Designing a nanobody against a cyclophilin TM1367-like protein

Our target is a cyclophilin TM1367-like domain-containing protein from Candidatus Bathyarchaeota: MAEGEFVRFLAPRSIDAIIRKLPVEGRAALYKEEVYFEIPVRLGKEKAKSTLEEGTIAFWPMGSALCIFFGKSQPYSPVNILGKITKNLKIFKKVKSGDTIKVELIS

Our starting nanobody, numbered sequentially along its chain, is: QVQLVESGGGLVQPGGSLRLSCAASRSIFDAIFTGWYRQAPGKERESVASHIIFGTPRYADSVKGRFTISRDNAKNTVYLQMNSLKPEDTAVYYCTTLSKDDDGPSWGQGTQVTVSS

Every structure and outcome here is a computed prediction, untested by experiment.

We begin with two swaps, F54L in CDR2 and G104M in CDR3. The binder's F54 rests against target R27, A28, S97 and G98, and its G104 backbone hydrogen-bonds to target Y31. Predicted affinity is badly compromised. The variant cannot be placed reliably on the target, so we can't tell which swap is responsible.

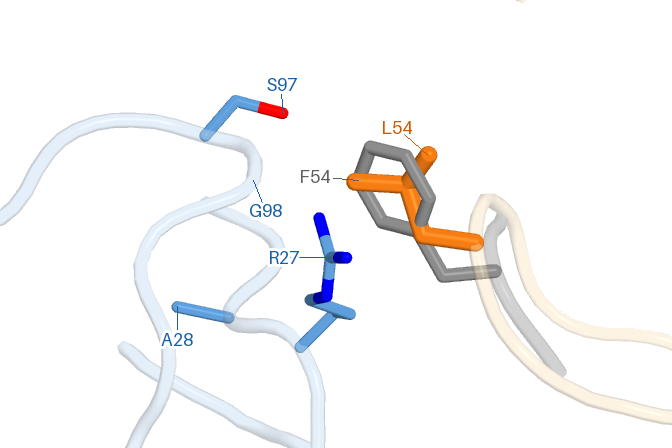
F54L beside target R27, A28, S97 and G98, with the old side chain gray, the new one orange and the target's residues blue. Throughout, dashed lines are the polar contacts of just the one model drawn; the text goes by what most predictions agree on, which may be fewer bonds.

Next come G55L in CDR2 and T96N in CDR3, where the old residues only graze target E38 and Y76, respectively. If we apply both, binding is expected to go down. No dependable structure emerges to explain why, and the starting design remains the template, our best so far.

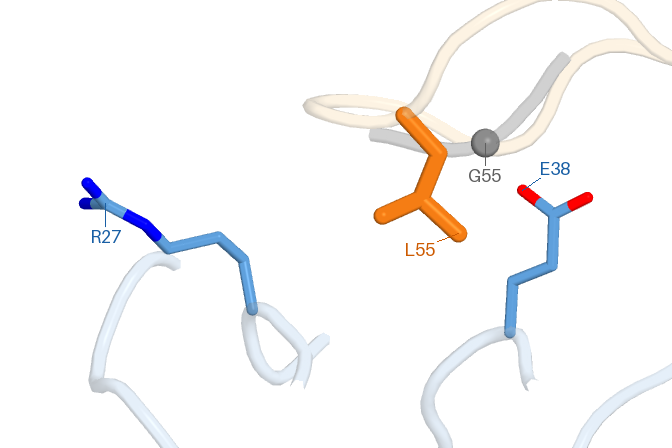
G55L near target R27 and E38.

Now take A31L in CDR1 and P105L in CDR3. A31 has no lasting contact, while P105 leans on target Y76. This variant is a stronger predicted binder and becomes the template. L105 still meets Y76, L31 stays off the target, and some contacts elsewhere drop away. Leucine may fit the tyrosine ring better than proline, but neither swap is tested alone.

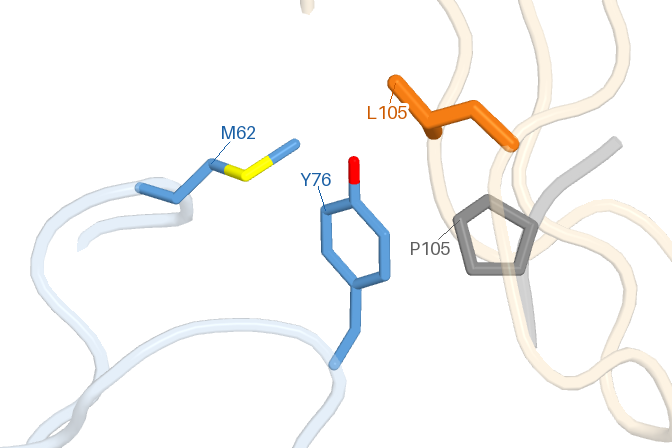
P105L with target M62 and Y76.

We pair G55L, at the glycine that brushes target E38, with D103N, at a CDR3 aspartate that forms a salt bridge with target K32. When these enter the template, modelled binding declines sharply. The binder's placement is uncertain, but G55L now features in two losses, suggesting that the loop needs glycine's small size or flexibility.

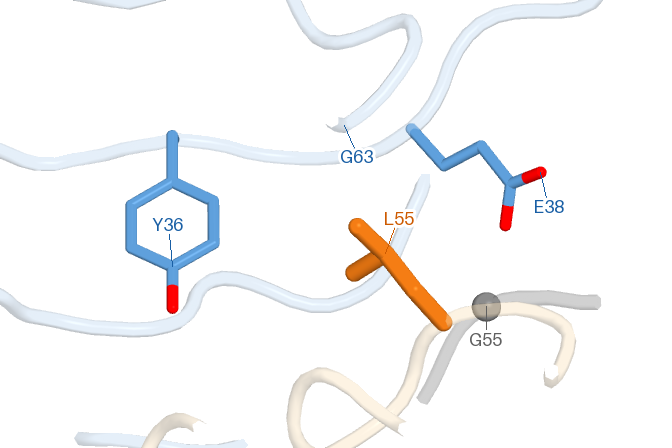
G55L with target Y36, E38 and G63.

Consider I52L with D103G. In CDR2, I52 touches target A29 and W60, while D103 holds that salt bridge. Predicted affinity is compromised. L52 meets target A29, F37 and E38, but the bridge is gone, as is the backbone hydrogen bond from binder K100 to target K32. CDR3 has plausibly loosened its grip.

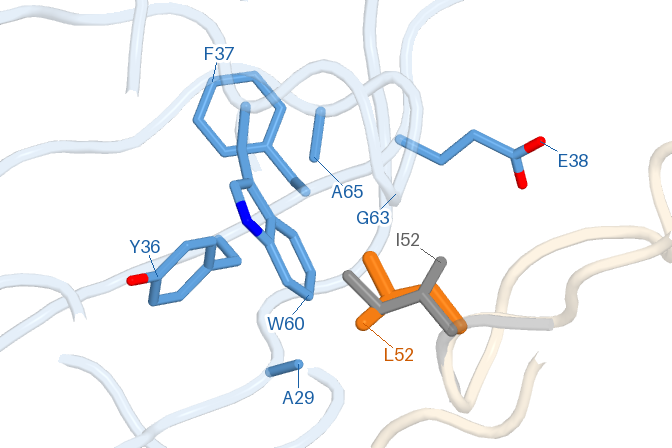
I52L among target A29, Y36, F37, E38, W60, G63 and A65.

What about I52L alone, at the same contact with target A29 and W60? With this swap, binding is predicted to go up, and we carry it forward. L52 lies against target E38, binder L98 gains target W60, and binder G104 recovers an earlier hydrogen bond to target Y31. Moving the side chain's branch point may let the loops settle better. The comparison also points to D103G as the cause of the previous loss.

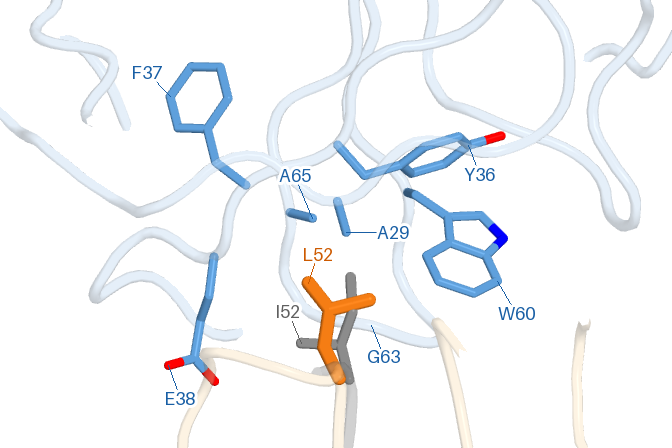
I52L alone, with target residues including A29, E38 and W60.

Next door in CDR2, I53R replaces an isoleucine that sits against target A29. This variant is a weaker predicted binder than the template. The arginine only skims target A29 and S97, and binder R58 loses hydrogen bonds to the backbone of target P61 and M62. A long, charged side chain probably suits this small nonpolar contact poorly.

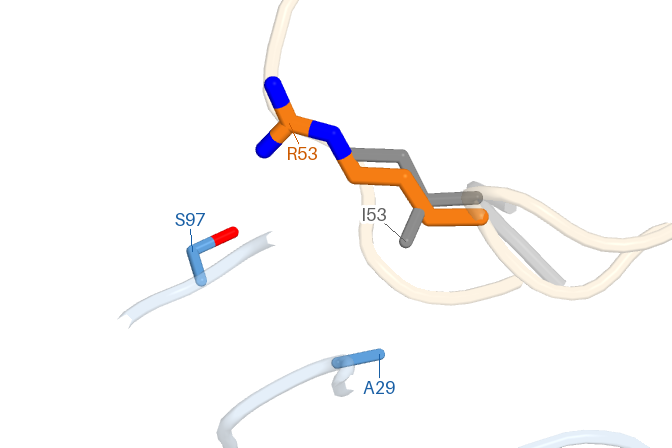
I53R beside target A29 and S97.

In CDR3, we combine K100E and D103N. K100 touches target L30 and bonds backbone to backbone with target K32, the salt-bridge partner of D103. With both introduced, computed binding declines steeply. E100 makes only glancing contact, N103 offers a hydrogen bond in place of the bridge, and CDR2 loses contacts too. Changing both links to K32 together may unseat the binder.

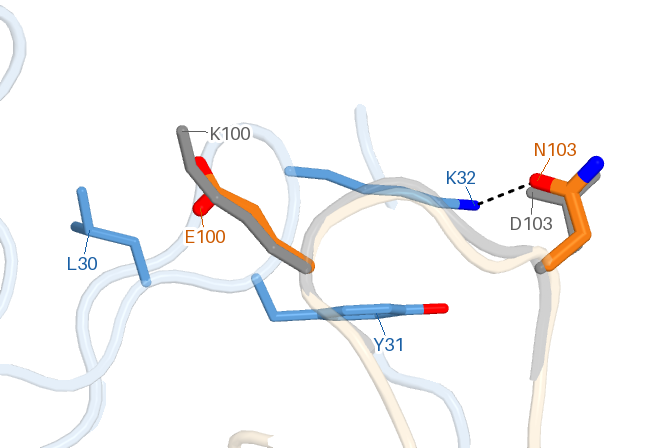
K100E and D103N with target L30, Y31 and K32.

Now D103N, again at the salt bridge, comes with S99L, at a CDR3 serine that grazes target Y31. Predicted affinity is essentially unaltered, and the template stays. N103 hydrogen-bonds to target K32, while L99 remains peripheral. A neutral partner for the lysine seems tolerable here, although S99L could be masking a cost.

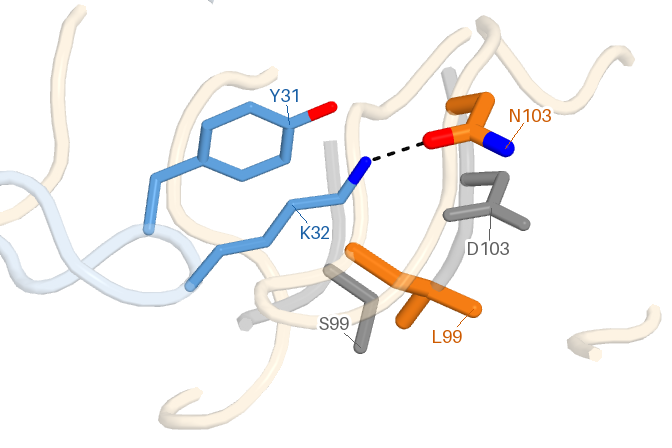
D103N and S99L near target Y31 and K32.

Then we try S99L, at that light contact, with I32G, which removes a CDR1 side chain resting on target Y31. If we make both swaps, binding is expected to go up, so both join the template. G32 and L99 hardly touch the target, but binder F29 now engages target S97, and the binder's F33 backbone bonds to target Y36. Glycine may let CDR1 rearrange, though some CDR2 packing is lost and the credit belongs to the pair.

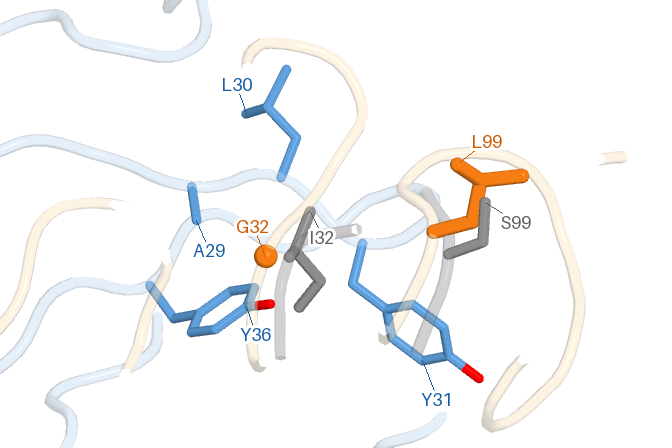
I32G and S99L with target A29, L30, Y31 and Y36.

Back in CDR3, we have L98F and G104P. L98 nestles against target Y31 and Y76, and the G104 backbone bonds to that same Y31. The variant is predicted to bind far more weakly than the template, and its position is unresolved. Phenylalanine could crowd the tyrosines, or proline, which is rigid and lacks a backbone NH, could distort the loop.

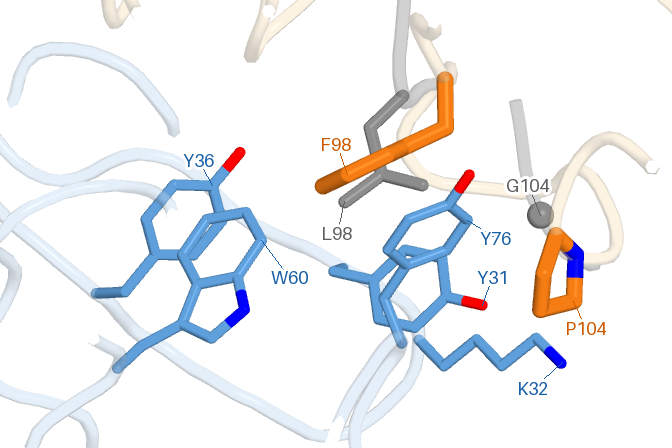
L98F and G104P among target Y31, K32, Y36, W60 and Y76.

L52V and F54V shorten two CDR2 side chains. L52 currently touches target Y36, F37, E38 and G63, and F54 touches target R27 and G98. When the valines go in, modelled binding declines greatly. V52 keeps only Y36 and G63, and V54 scarcely reaches R27. Valine is probably too short at one or both sites.

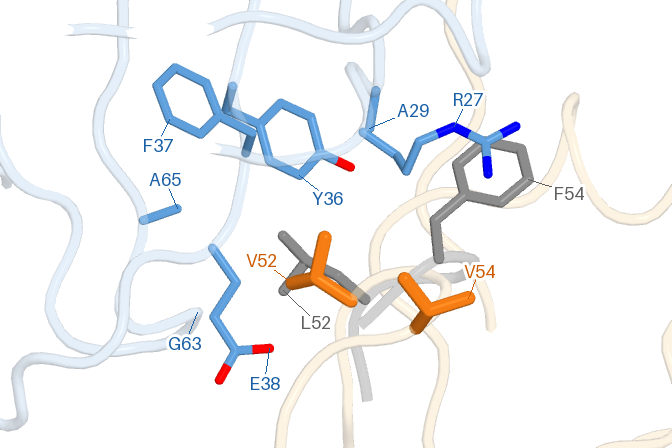
L52V and F54V with target residues including R27, Y36, F37, E38 and G63.

Next are F29S and K100E. In CDR1, F29 holds target S97 through packing and a backbone hydrogen bond, while K100 contacts target L30 and K32. Predicted affinity is improved, and this is our new template. S29 lets go of the target, while binder F54 regains target A28 and S97, perhaps using the vacated room. E100 keeps the lysine's contacts, so glutamate can work here with D103 present, though we can't assign the gain to either swap.

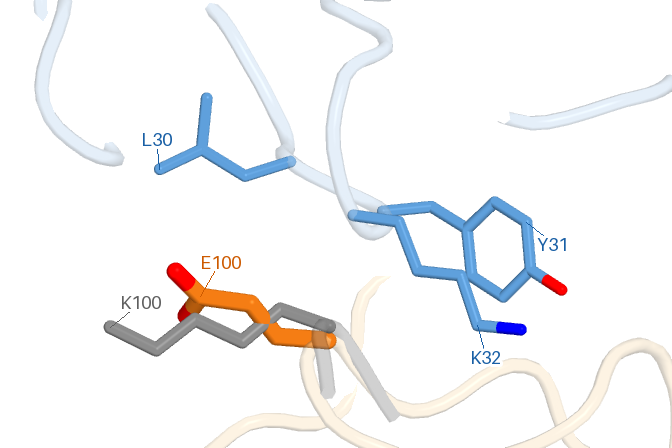
K100E beside target L30, Y31 and K32.

We turn to G32A and L98M. G32 lightly brushes target A29 and Y36, and L98 sits among the target's aromatic Y31, Y36, W60 and Y76. With these applied, binding is predicted to go down a long way. Yet M98 touches the same rings, A32 stays marginal, and CDR3 even gains hydrogen bonds. The contacts don't explain this result.

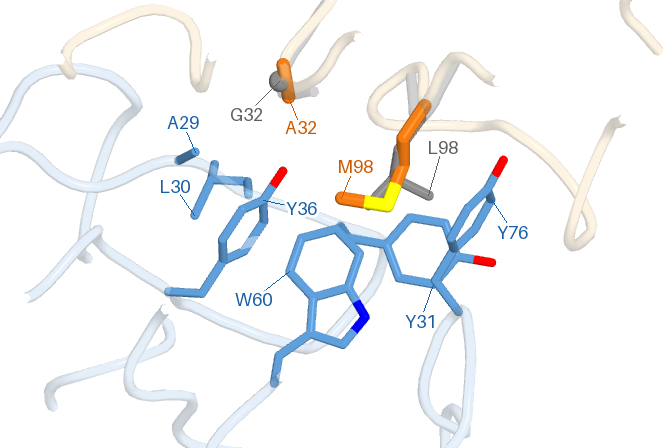
L98M and G32A with target A29, L30, Y31, Y36, W60 and Y76.

L98Q changes the leucine in that aromatic cluster, and D102N changes a CDR3 aspartate at the fringe of target Y31 and K32. This variant is a much weaker predicted binder than the template. There is no trustworthy arrangement to inspect, but burying a polar amide among those rings is a plausible cost.

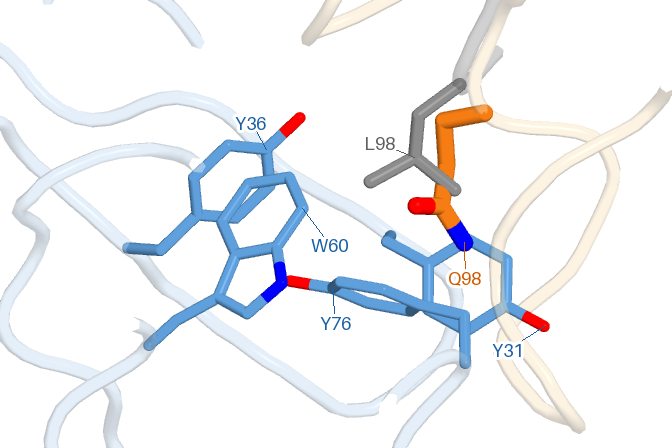
L98Q, overlaid on the template's pose, with target Y31, Y36, W60 and Y76.

Here is G55Y by itself, at the CDR2 glycine that just reaches target E38. When it enters the template, computed binding declines sharply, and the binder finds no convincing placement. Together with both G55L variants, this suggests that the position lacks room for bulk or needs a backbone shape that favors glycine.

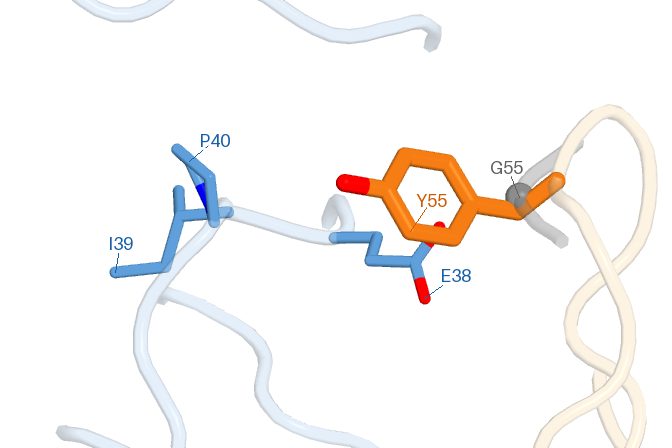
G55Y, overlaid on the template's pose, near target E38, I39 and P40.

Staying in CDR2, take F54T and R58S. F54 covers target R27, A28, S97 and G98. R58 forms a salt bridge with target E38 and hydrogen-bonds to target S64 and the I39 backbone, though it lies near the target's positive R42. Predicted affinity is severely compromised. The complex is too uncertain to read, but these short side chains probably cannot replace the ring's surface or the arginine's reach.

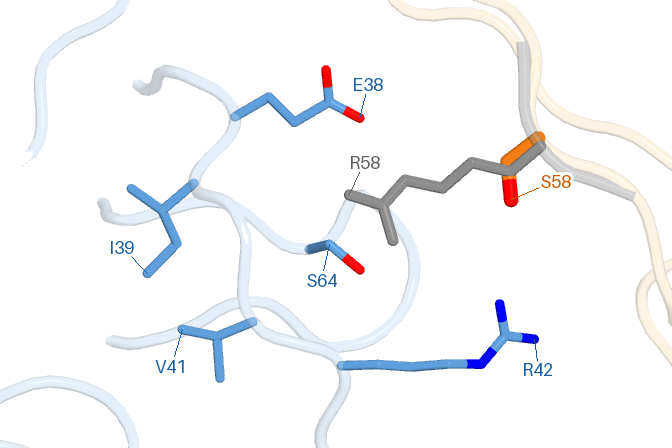
R58S, overlaid on the template's pose, with target E38, I39, V41, R42 and S64.

F54Y adds a hydroxyl to the ring on that same patch, and Y59I replaces a CDR2 tyrosine that grazes target R42. If we apply both, binding is expected to stay about flat, so we keep the template. Y54 preserves the packing and adds a hydrogen bond to target S97, while I59 makes no lasting contact. Binder R58 loses its salt bridge to target E38 and its bond to target I39, so gains and losses may cancel.

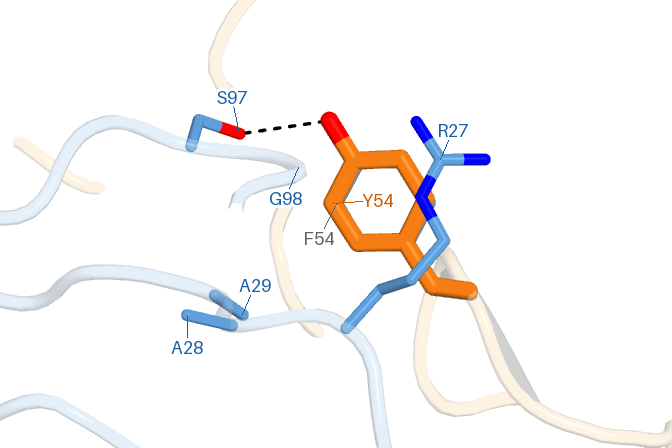
F54Y with target R27, A28, A29, S97 and G98.

The best design overall carries F29S, A31L, I32G, I52L, S99L, K100E and P105L. Its interface is confidently modelled, and it is predicted to bind far better than the starting nanobody.

Here is its sequence: QVQLVESGGGLVQPGGSLRLSCAASRSISDLGFTGWYRQAPGKERESVASHLIFGTPRYADSVKGRFTISRDNAKNTVYLQMNSLKPEDTAVYYCTTLLEDDDGLSWGQGTQVTVSS

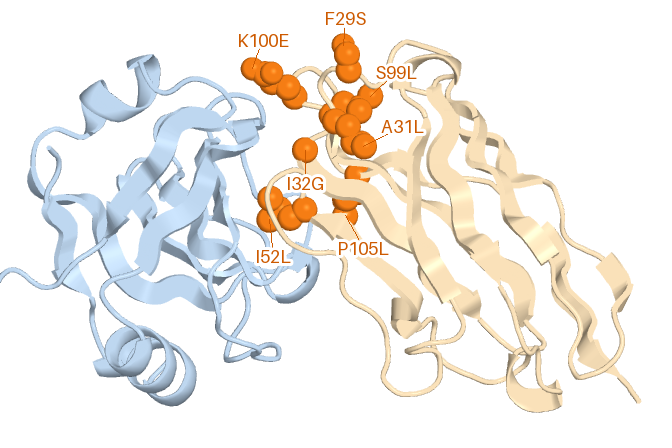
The final complex, with the target pale blue, the binder pale orange and side chains that differ from the start as orange spheres.

So what does this target want? The predictions favor hydrophobic side chains against its aromatic surface: binder L98 among target Y31, Y36, W60 and Y76, with binder F33, Y37 and L105 gathered around target M62. In CDR2 they favor leucine at 52 and an aromatic ring at 54, over target R27, A28, S97 and G98.

Around that packing, they favor complementary charges, with binder R58 facing target E38 and binder D103 facing target K32. Backbone hydrogen bonds from binder T56, E100 and G104 complete the interface, and the best design keeps CDR1 small at 29 and 32.

They argue against bulk at binder position 55, arginine at 53 and glycine at 103. More tentatively, since these swaps come in pairs, they discourage shrinking 52, 54 or 58 and replacing L98 or G104.